A binder for this site on the DUF6998 domain-containing protein of Betaproteobacteria faces a chemical compromise. Oily side chains lie among charged and polar ones, so covering the former risks cutting the latter off from water without offering them a partner.

The target sequence is: MTINARLSELTDAQLIDLYPSILKELKVRGIIRTNNLIGELGEHLAANAYNSNPKLHKLQLNLKSTKNIDATSHKGERYAIKATSGNGTGVFASLPTEDDGKVYFEYLIVVRFNKDYTLDAIYELTWDQFLMYRKMKPPENKWNLPITEAVKVAAKRIV

The starting design, a 63-residue minibinder with three helices, is: HSKKITPEEIAKLKEALLRLLAAFKGEVSIEEGDAAHKYLWDLYEKYGFEEFAEAVEEIVENN

Backbone model:
């Protein structure tokens, strides 16, 4: 059973007419909590993937105001979650420009979307892997993570 | 005083809805789709569900 097959039968007008109710329901369920669409979808998809897989840590999504730490495990491991449609994440707020020896999150989850908002992949990196592969991005002068082949090989493929 | 979506806002609402739909089809970038969502979300928050839904219904009926 696939909802995509049923939606493909709708006209653009019919799809548009459903949007206010879909948005209302997504808000009521807490799936979309802000105006950041792929960020919200990415966090939800990551949590679902981890929580449905018995070999992975169960994640609790944090409140949206928590910088860089988007989820925690029951053991207190801190997860950053970044969603992207491109070949790199957006920038990370509030990280030092130099490695000060502190761990700011134990894990990074990268949720990569195809151009049409369908899920391409979910990757997990450790803090040490983030340090190894991160790049300083001008003009913001903040770190991001390019999703290179080296990163894809090094990361743990979740989806 | 009343919060009523203006004709200018309705025109932008239509543009944003069509752009978001195009993004879901992969016809425009996710960045453009997310920008459209931001406008739609902010308008929904400004006017509430009832006013937003009535404006969308009007757009659908006029097409």
């Amino acid at each position: 059973m696939t909802i995509n097959a049923r939606l493909s039968e709708l006209t653009d007008a019919q799809l548009i007419d459903l949007y206010p109710s879909i948005l209302k329901e997504l808000k009521v369920r807490g799936i979309i909590r802000t105006n950041n669409l792929i960020g919200e979808l990415g966090e939800h998809l990551a949590a679902n993937a981890y929580n449905s897989n018995p070999k992975l840590h169960k994640l609790q999504l944090n409140l949206k105001s928590t910088k860089n730490i988007d989820a925690t495990s029951h053991k207190g491991e801190r997860y950053a979650i970044k969603a992207t449609s491109g070949n790199g994440t957006g920038v990370f707020a509030s990280l030092p420009t130099e490695d000060d020896g502190k761990v700011y999150f134990e894990y990074l989850i990268v949720v990569r979307f195809n151009k049409d908002y369908t899920l391409d992949a979910i990757y997990e990196l450790t803090w040490d892997q983030f340090l190894m592969y991160r790049k300083m991005k001008p003009p913001e002068n903040k770190w991001n993570l390019p999703i290179t082949e080296a990163v894809k090989v090094a990361a743990k493929r979740i989806v | 005083h009343s919060k009523k979506i203006t004709p200018e806002e309705i025109a932008k609402l239509k543009e944003a809805l069509l752009r978001l739909l195009a993004a879901f089809k992969g016809e425009v970038s996710i960045e453009e789709g997310d920008a459209a969502h931001k406008y739609l979300w902010d308008l929904y928050e400004k006017y509430g569900f009832e006013e937003f839904a009535e404006a969308v219904e009007e757009i659908v009926e006029n097409n």

All structures and binding outcomes here are computed predictions, and none is measured in an experiment. Each mutant is compared with the parent sequence, meaning the best design so far. At first that is the starting design, which cannot be placed on the target with confidence.

Does L18P + S29T + A53L + V56L bring about stronger predicted binding than that of the parent sequence? No, predicted binding weakens. Neither design has a reliable pose, so contacts cannot explain why. The leucines add bulk to the binder's helix 3 and Thr29 alters a loop, while Pro18, which lacks a backbone amide hydrogen, may disrupt helix 1.

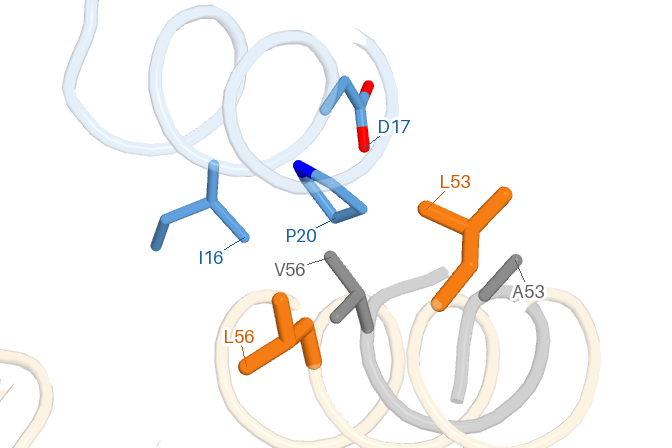
Binder mutations V56L and A53L are shown near target Ile16, Asp17 and Pro20, with old side chains in gray, new ones in orange and target residues in blue. Here and below, any dashes link polar atoms that lie close in one sampled model; some don't hold up in repeat predictions, and the text doesn't count them.

Where does A23N + F24Y + V28S + K38Y stand relative to the parent sequence in modelled binding? It falls behind. The mutations add polar groups to the end of helix 1 and the following loop, and replace a charge in helix 2 with a ring. With no dependable placement before or after, the cause stays open.

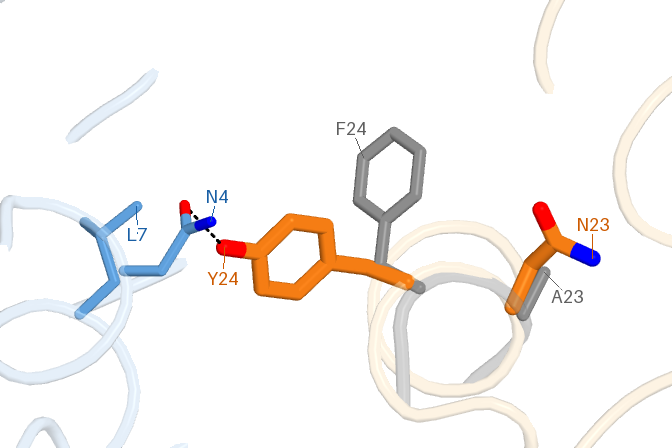
F24Y and A23N appear with target Asn4 and Leu7, the old binder laid onto the new pose.

Is this binder improved by K25R + L40Y? It appears not; predicted binding worsens. Arg25 keeps the positive charge in helix 1, and Tyr40 puts a larger, aromatic side chain in helix 2. The pose remains too uncertain to blame either.

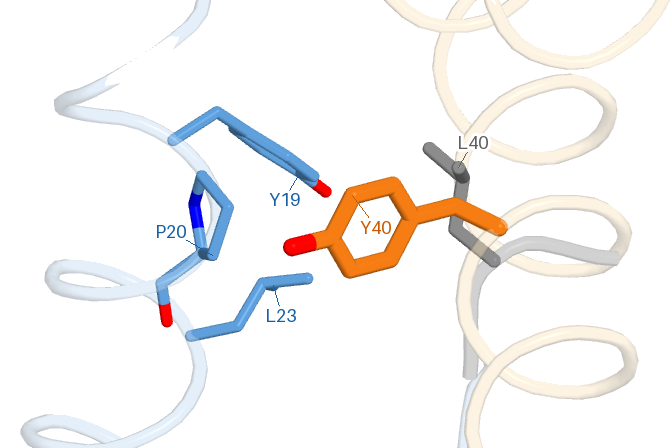
L40Y is shown with target Tyr19, Pro20 and Leu23.

Is G26Y + I30L + D34M + W41N expected to enhance or reduce affinity? It is expected to reduce it. The binder loses a flexible loop glycine, while helix 2 has an isoleucine reshaped and gives up an acid and a large ring. Losing glycine could strain the turn, but there are no trustworthy contacts to consult.

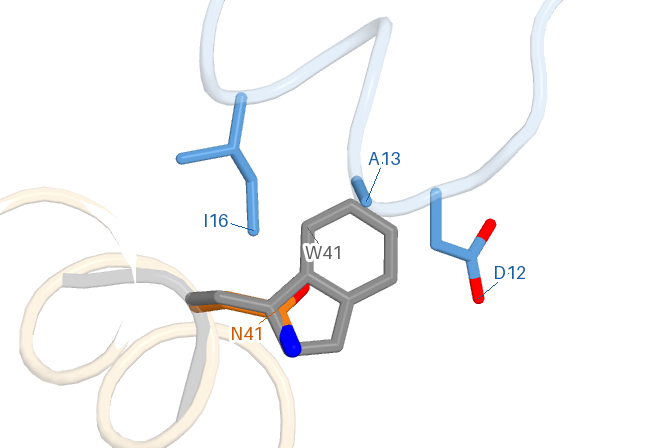
W41N appears with target Asp12, Ala13 and Ile16, the old binder laid onto the new pose.

Does H37E + F49R weaken or strengthen the binder's predicted grip? It weakens it. Rings in helices 2 and 3 give way to charged side chains, which are costly to bury. That may matter, although neither design settles convincingly on the target.

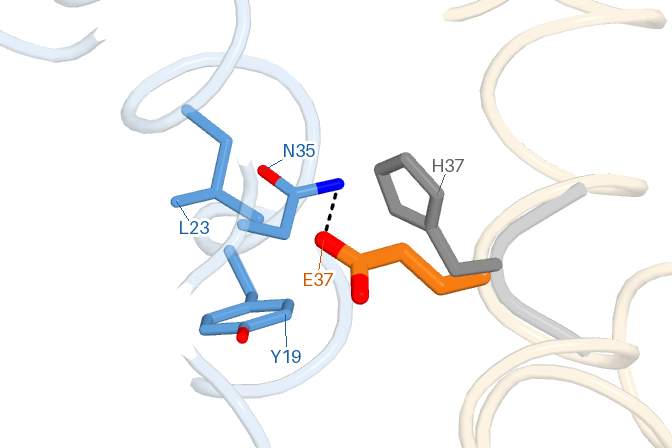
H37E appears with target Tyr19, Leu23 and Asn35, the old binder laid onto the new pose.

Is it true, as a colleague thinks, that L21V + F24L + I30E + F52M is predicted to bind more poorly than the parent sequence? Yes, the prediction agrees. Helix 1 gets smaller nonpolar side chains, helix 2 gains a charge and helix 3 loses a ring. Reduced oily surface is a possible cause, with no firm pose to confirm it.

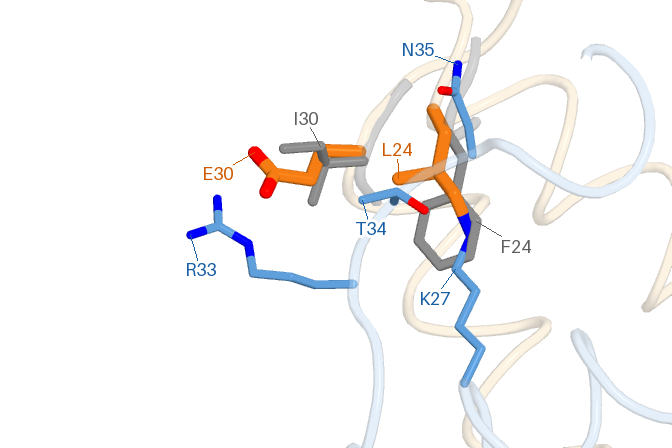
F24L and I30E appear with target Lys27, Arg33, Thr34 and Asn35, the old binder laid onto the new pose.

Does F24L + I30E + L40I + E57I produce stronger computed binding than the parent sequence? No, computed binding weakens. F24L and I30E recur, now with isoleucines in helices 2 and 3, where branching near the backbone is generally less favorable. The shared pair is never tested alone, and the uncertain placement offers no explanation.

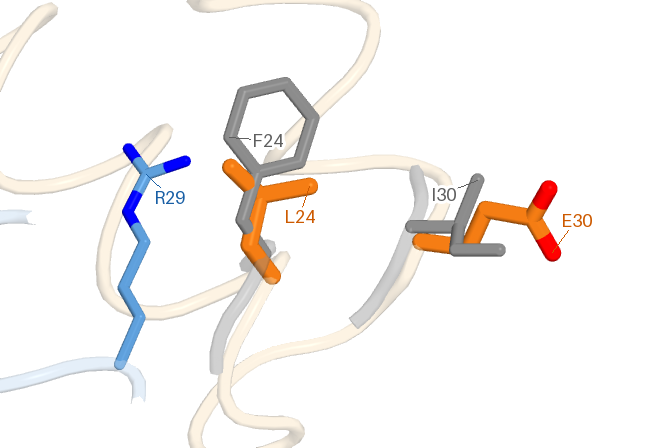
I30E and F24L appear with target Arg29, the old binder laid onto the new pose.

Where does L18V + L21D + F49Y + E57D stand against the parent sequence in predicted binding? It ranks behind, so the starting design remains the parent. Contacts are again unreliable. Valine and aspartate favor helices less than the residues they replace, which could unsettle helices 1 and 3.

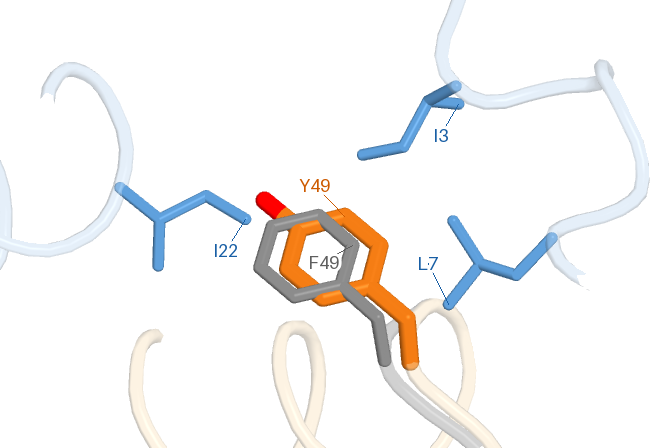
F49Y appears with target Ile3, Leu7 and Ile22, the old binder laid onto the new pose.

Is this binder improved by L13M + H37F? It appears so, with a large gain in predicted binding, and this mutant becomes the parent sequence. The binder now takes a well-defined position, with Phe37 of helix 2 nestled against target Leu23, Ile32, Asn35 and Leu37. A nonpolar ring plausibly suits this mostly oily patch better than the more polar histidine. Met13 in helix 1 makes no lasting target contact, so Phe37 is the likelier cause, though the two are not separated.

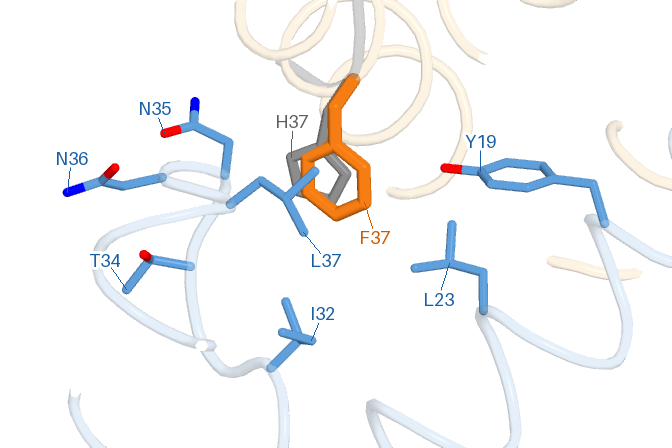
H37F is shown amid target residues including Leu23, Ile32, Asn35 and Leu37.

Is I30V + Y44R expected to enhance or reduce affinity? It is expected to reduce it sharply. In helix 2, binder Ile30 rests against target Ile38, Ser85, Lys115 and Tyr117. The shorter valine keeps the backbone hydrogen bond to Tyr117 but no longer reaches Ile38. Binder Tyr44 lies along target Leu23, Lys24 and Lys27, whereas arginine retains only the Leu23 packing and brings a positive charge near Lys27. Lost packing and repulsion may both contribute.

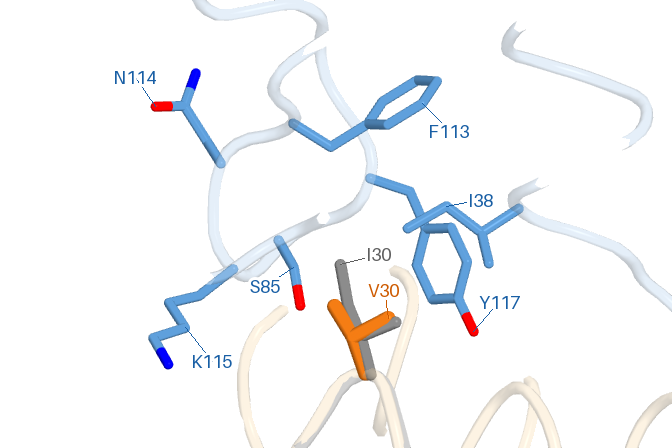
I30V is shown with target residues including Ile38, Ser85, Lys115 and Tyr117.

Does F37D + K38L weaken or strengthen the modelled grip? It weakens it greatly. In the parent's helix 2, Phe37 covers the patch around target Leu23 and Ile32, and Lys38 leans on target Asn35. The mutant no longer has a credible pose. A small acid is probably a poor match for that oily patch, though K38L may share the blame.

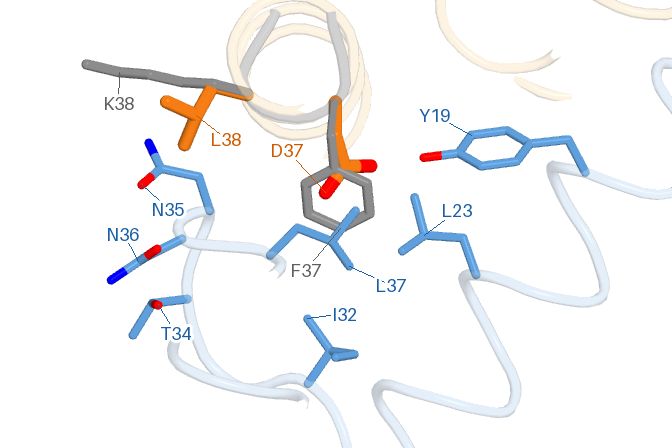
F37D and K38L are laid onto the parent's pose near target Leu23, Ile32, Asn35 and Leu37.

Is a colleague correct that S2M + W41F is predicted to bind more poorly than the parent sequence? No, it is predicted to bind more strongly, and both mutations are carried forward. Binder Trp41 in helix 2 touches target Leu23, Lys27, Ile32, Arg33, Thr34 and Asn35, and phenylalanine keeps all but Arg33. Binder position 2, in a loop, has no persistent contact either way. The smaller ring may fit more easily, but the contacts alone do not explain the gain.

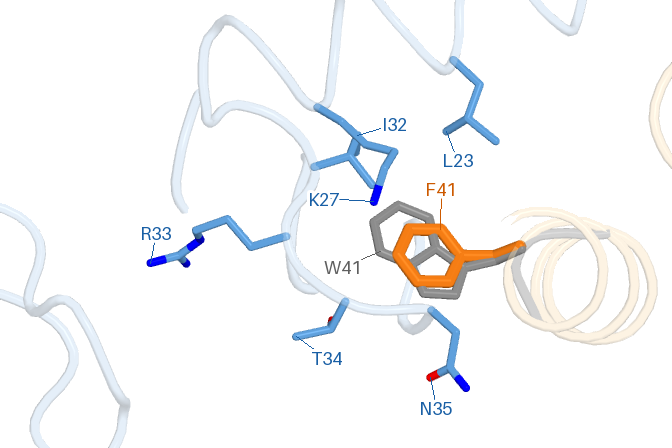
W41F is shown with target Leu23, Lys27, Ile32, Arg33, Thr34 and Asn35.

Does I30H + A53E bring about stronger predicted binding than that of the parent sequence? No, predicted binding weakens greatly. Binder His30 gains hydrogen bonds to target Ser85 and the backbone of Asn114 and Lys115, but loses isoleucine's contact with target Ile38. In helix 3, Glu53 meets target Pro20 as alanine does, now setting a charge against a nonpolar ring. The new hydrogen bonds may not repay the cost of taking polar groups out of water.

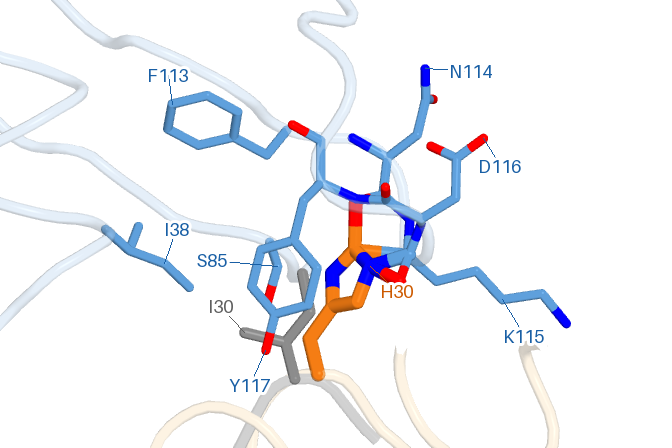
I30H is shown with target residues including Ile38, Ser85, Asn114, Lys115 and Tyr117.

Where does K12Q + A16S + E54A + E57R stand relative to the parent sequence in computed binding? It comes out ahead and becomes the new parent. In helix 3, binder Glu57 only grazes target Asp17, a like charge, whereas Arg57 lies against it and forms a salt bridge. Binder positions 12 and 16 in helix 1 and 54 in helix 3 have no stable target contact before or after. Charge reversal is the natural explanation, although no mutant isolates it.

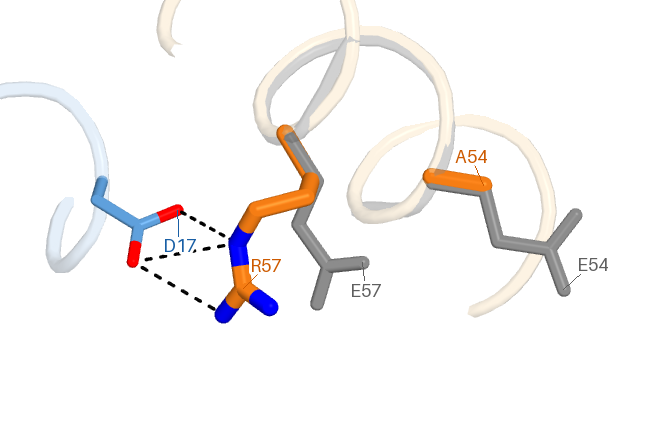
E57R and E54A are shown with target Asp17.

Is this binder improved by L18V + G33Y + F37L + K38N? It appears not; predicted binding becomes far worse, and the pose turns uncertain. In the parent, Leu18 brushes target Ile16, Gly33 skims target Tyr117 and Lys38 meets target Asn35. Tyrosine may crowd the space that glycine leaves in helix 2, and leucine, though oily, may not fill the place of binder Phe37.

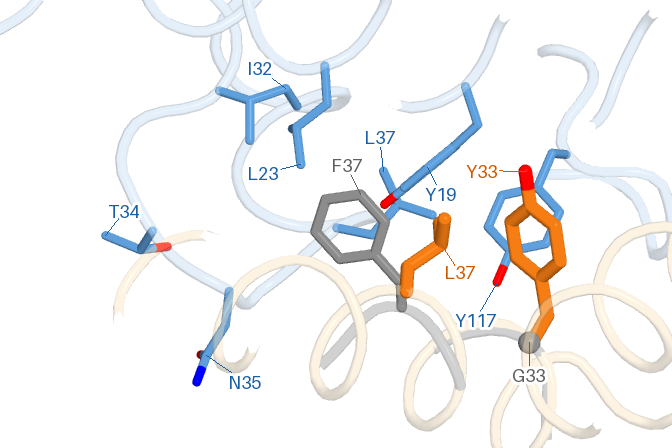
F37L and G33Y are laid onto the parent's pose near target Leu23, Ile32, Asn35, Leu37 and Tyr117.

Is L17I + R57V expected to enhance or reduce affinity? It is expected to reduce it severely. The parent's Leu17, in helix 1, sits against target Ile16 and Tyr19, and its Arg57 pairs with target Asp17. The mutant cannot be placed reliably. Valine cannot form that salt bridge, and isoleucine's different branching may disturb the packing.

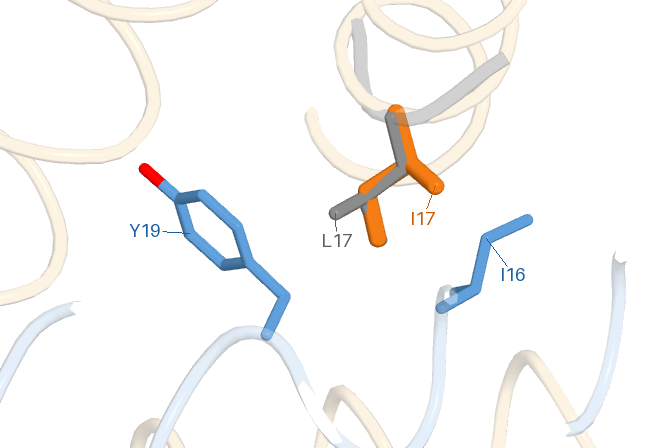
L17I is laid onto the parent's pose beside target Ile16 and Tyr19.

Does L20F + I30R weaken or strengthen the predicted grip? It weakens it by a wide margin. In helix 1, Phe20 keeps leucine's contact with target Tyr19 and also reaches target Leu37 and Tyr117. Binder Arg30, however, retains only target Ser85, losing the other packing and the backbone hydrogen bond to Tyr117, while binder Asp34 parts from target Ile38. Either the long, charged arginine or the larger ring could be prying this region apart.

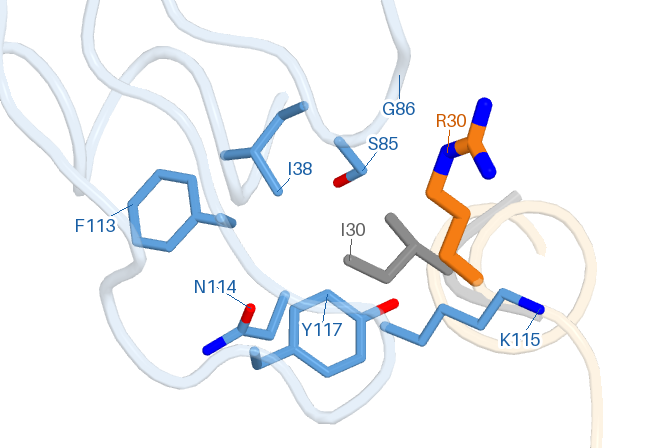
I30R is shown with target residues including Ile38, Ser85, Lys115 and Tyr117.

Is it true, as a colleague suspects, that L18F + A23E + F24M + K25E is predicted to bind more poorly than the parent sequence? Yes, far more poorly. In the parent's helix 1, Phe24 rests on target Leu37 and Tyr117, and Lys25 forms a salt bridge with target Asp12. Binder Leu18 lightly touches target Ile16, as Ala23 does target Lys115, Asp116 and Tyr117. The mutant has no settled pose, perhaps because the Phe24 ring is gone and the new glutamates would face Asp12 and Asp116.

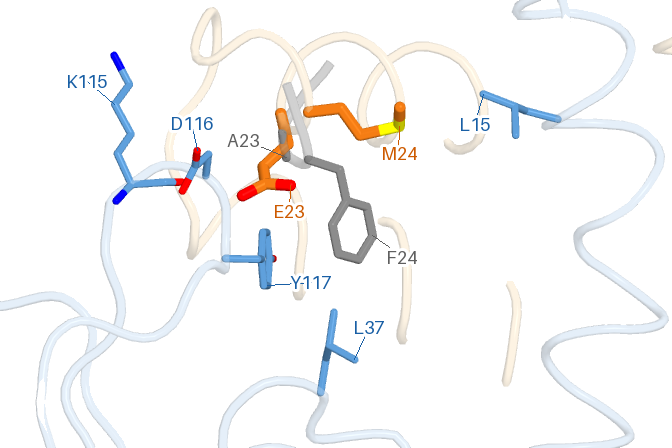
F24M and A23E are laid onto the parent's pose near target Leu15, Leu37, Lys115, Asp116 and Tyr117.

The best design overall carries S2M + K12Q + L13M + A16S + H37F + W41F + E54A + E57R. It has a confidently modelled interface and is predicted to bind far better than the starting design.

Its sequence is: HMKKITPEEIAQMKESLLRLLAAFKGEVSIEEGDAAFKYLFDLYEKYGFEEFAAAVREIVENN

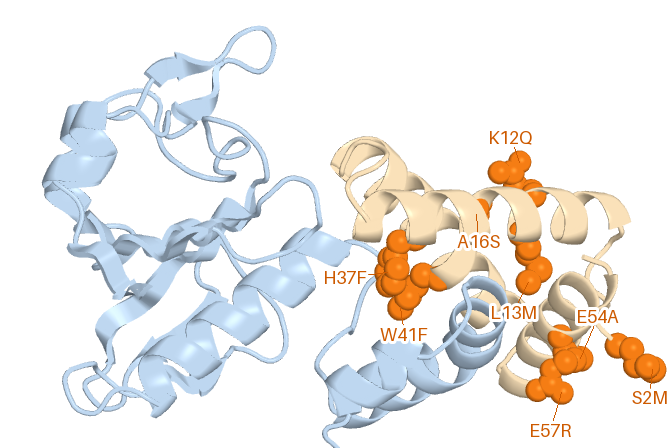
The whole final complex is shown with the target in pale blue, the binder in pale orange and side chains that differ from the start as orange spheres.

Against this target, the predictions favor an aromatic face on binder helix 2. Phe37 and Phe41 cover the patch around target Leu23, Ile32 and Asn35, and Tyr44 lies along target Lys24 and Lys27. Binder position 30 appears to suit isoleucine, which reaches target Ile38, while binder Asp34 hydrogen-bonds to target Tyr117. Nonpolar side chains on the other helices extend the interface: Leu17, Leu20 and Leu21 around target Ile16 and Tyr19, Phe24 on target Leu37 and Tyr117, and Phe49, Phe52, Ala53 and Val56 around target Pro20.

Around this core, the predictions favor opposite charges, with binder Arg57, Lys25 and Glu45 paired respectively with target Asp17, Asp12 and Lys27. They disfavor designs that shorten binder position 30 or make it polar, replace Phe37 with an acid or leucine, add bulk at Gly33, or set like charges face to face. Because every mutant combines several mutations, each of these preferences remains an inference.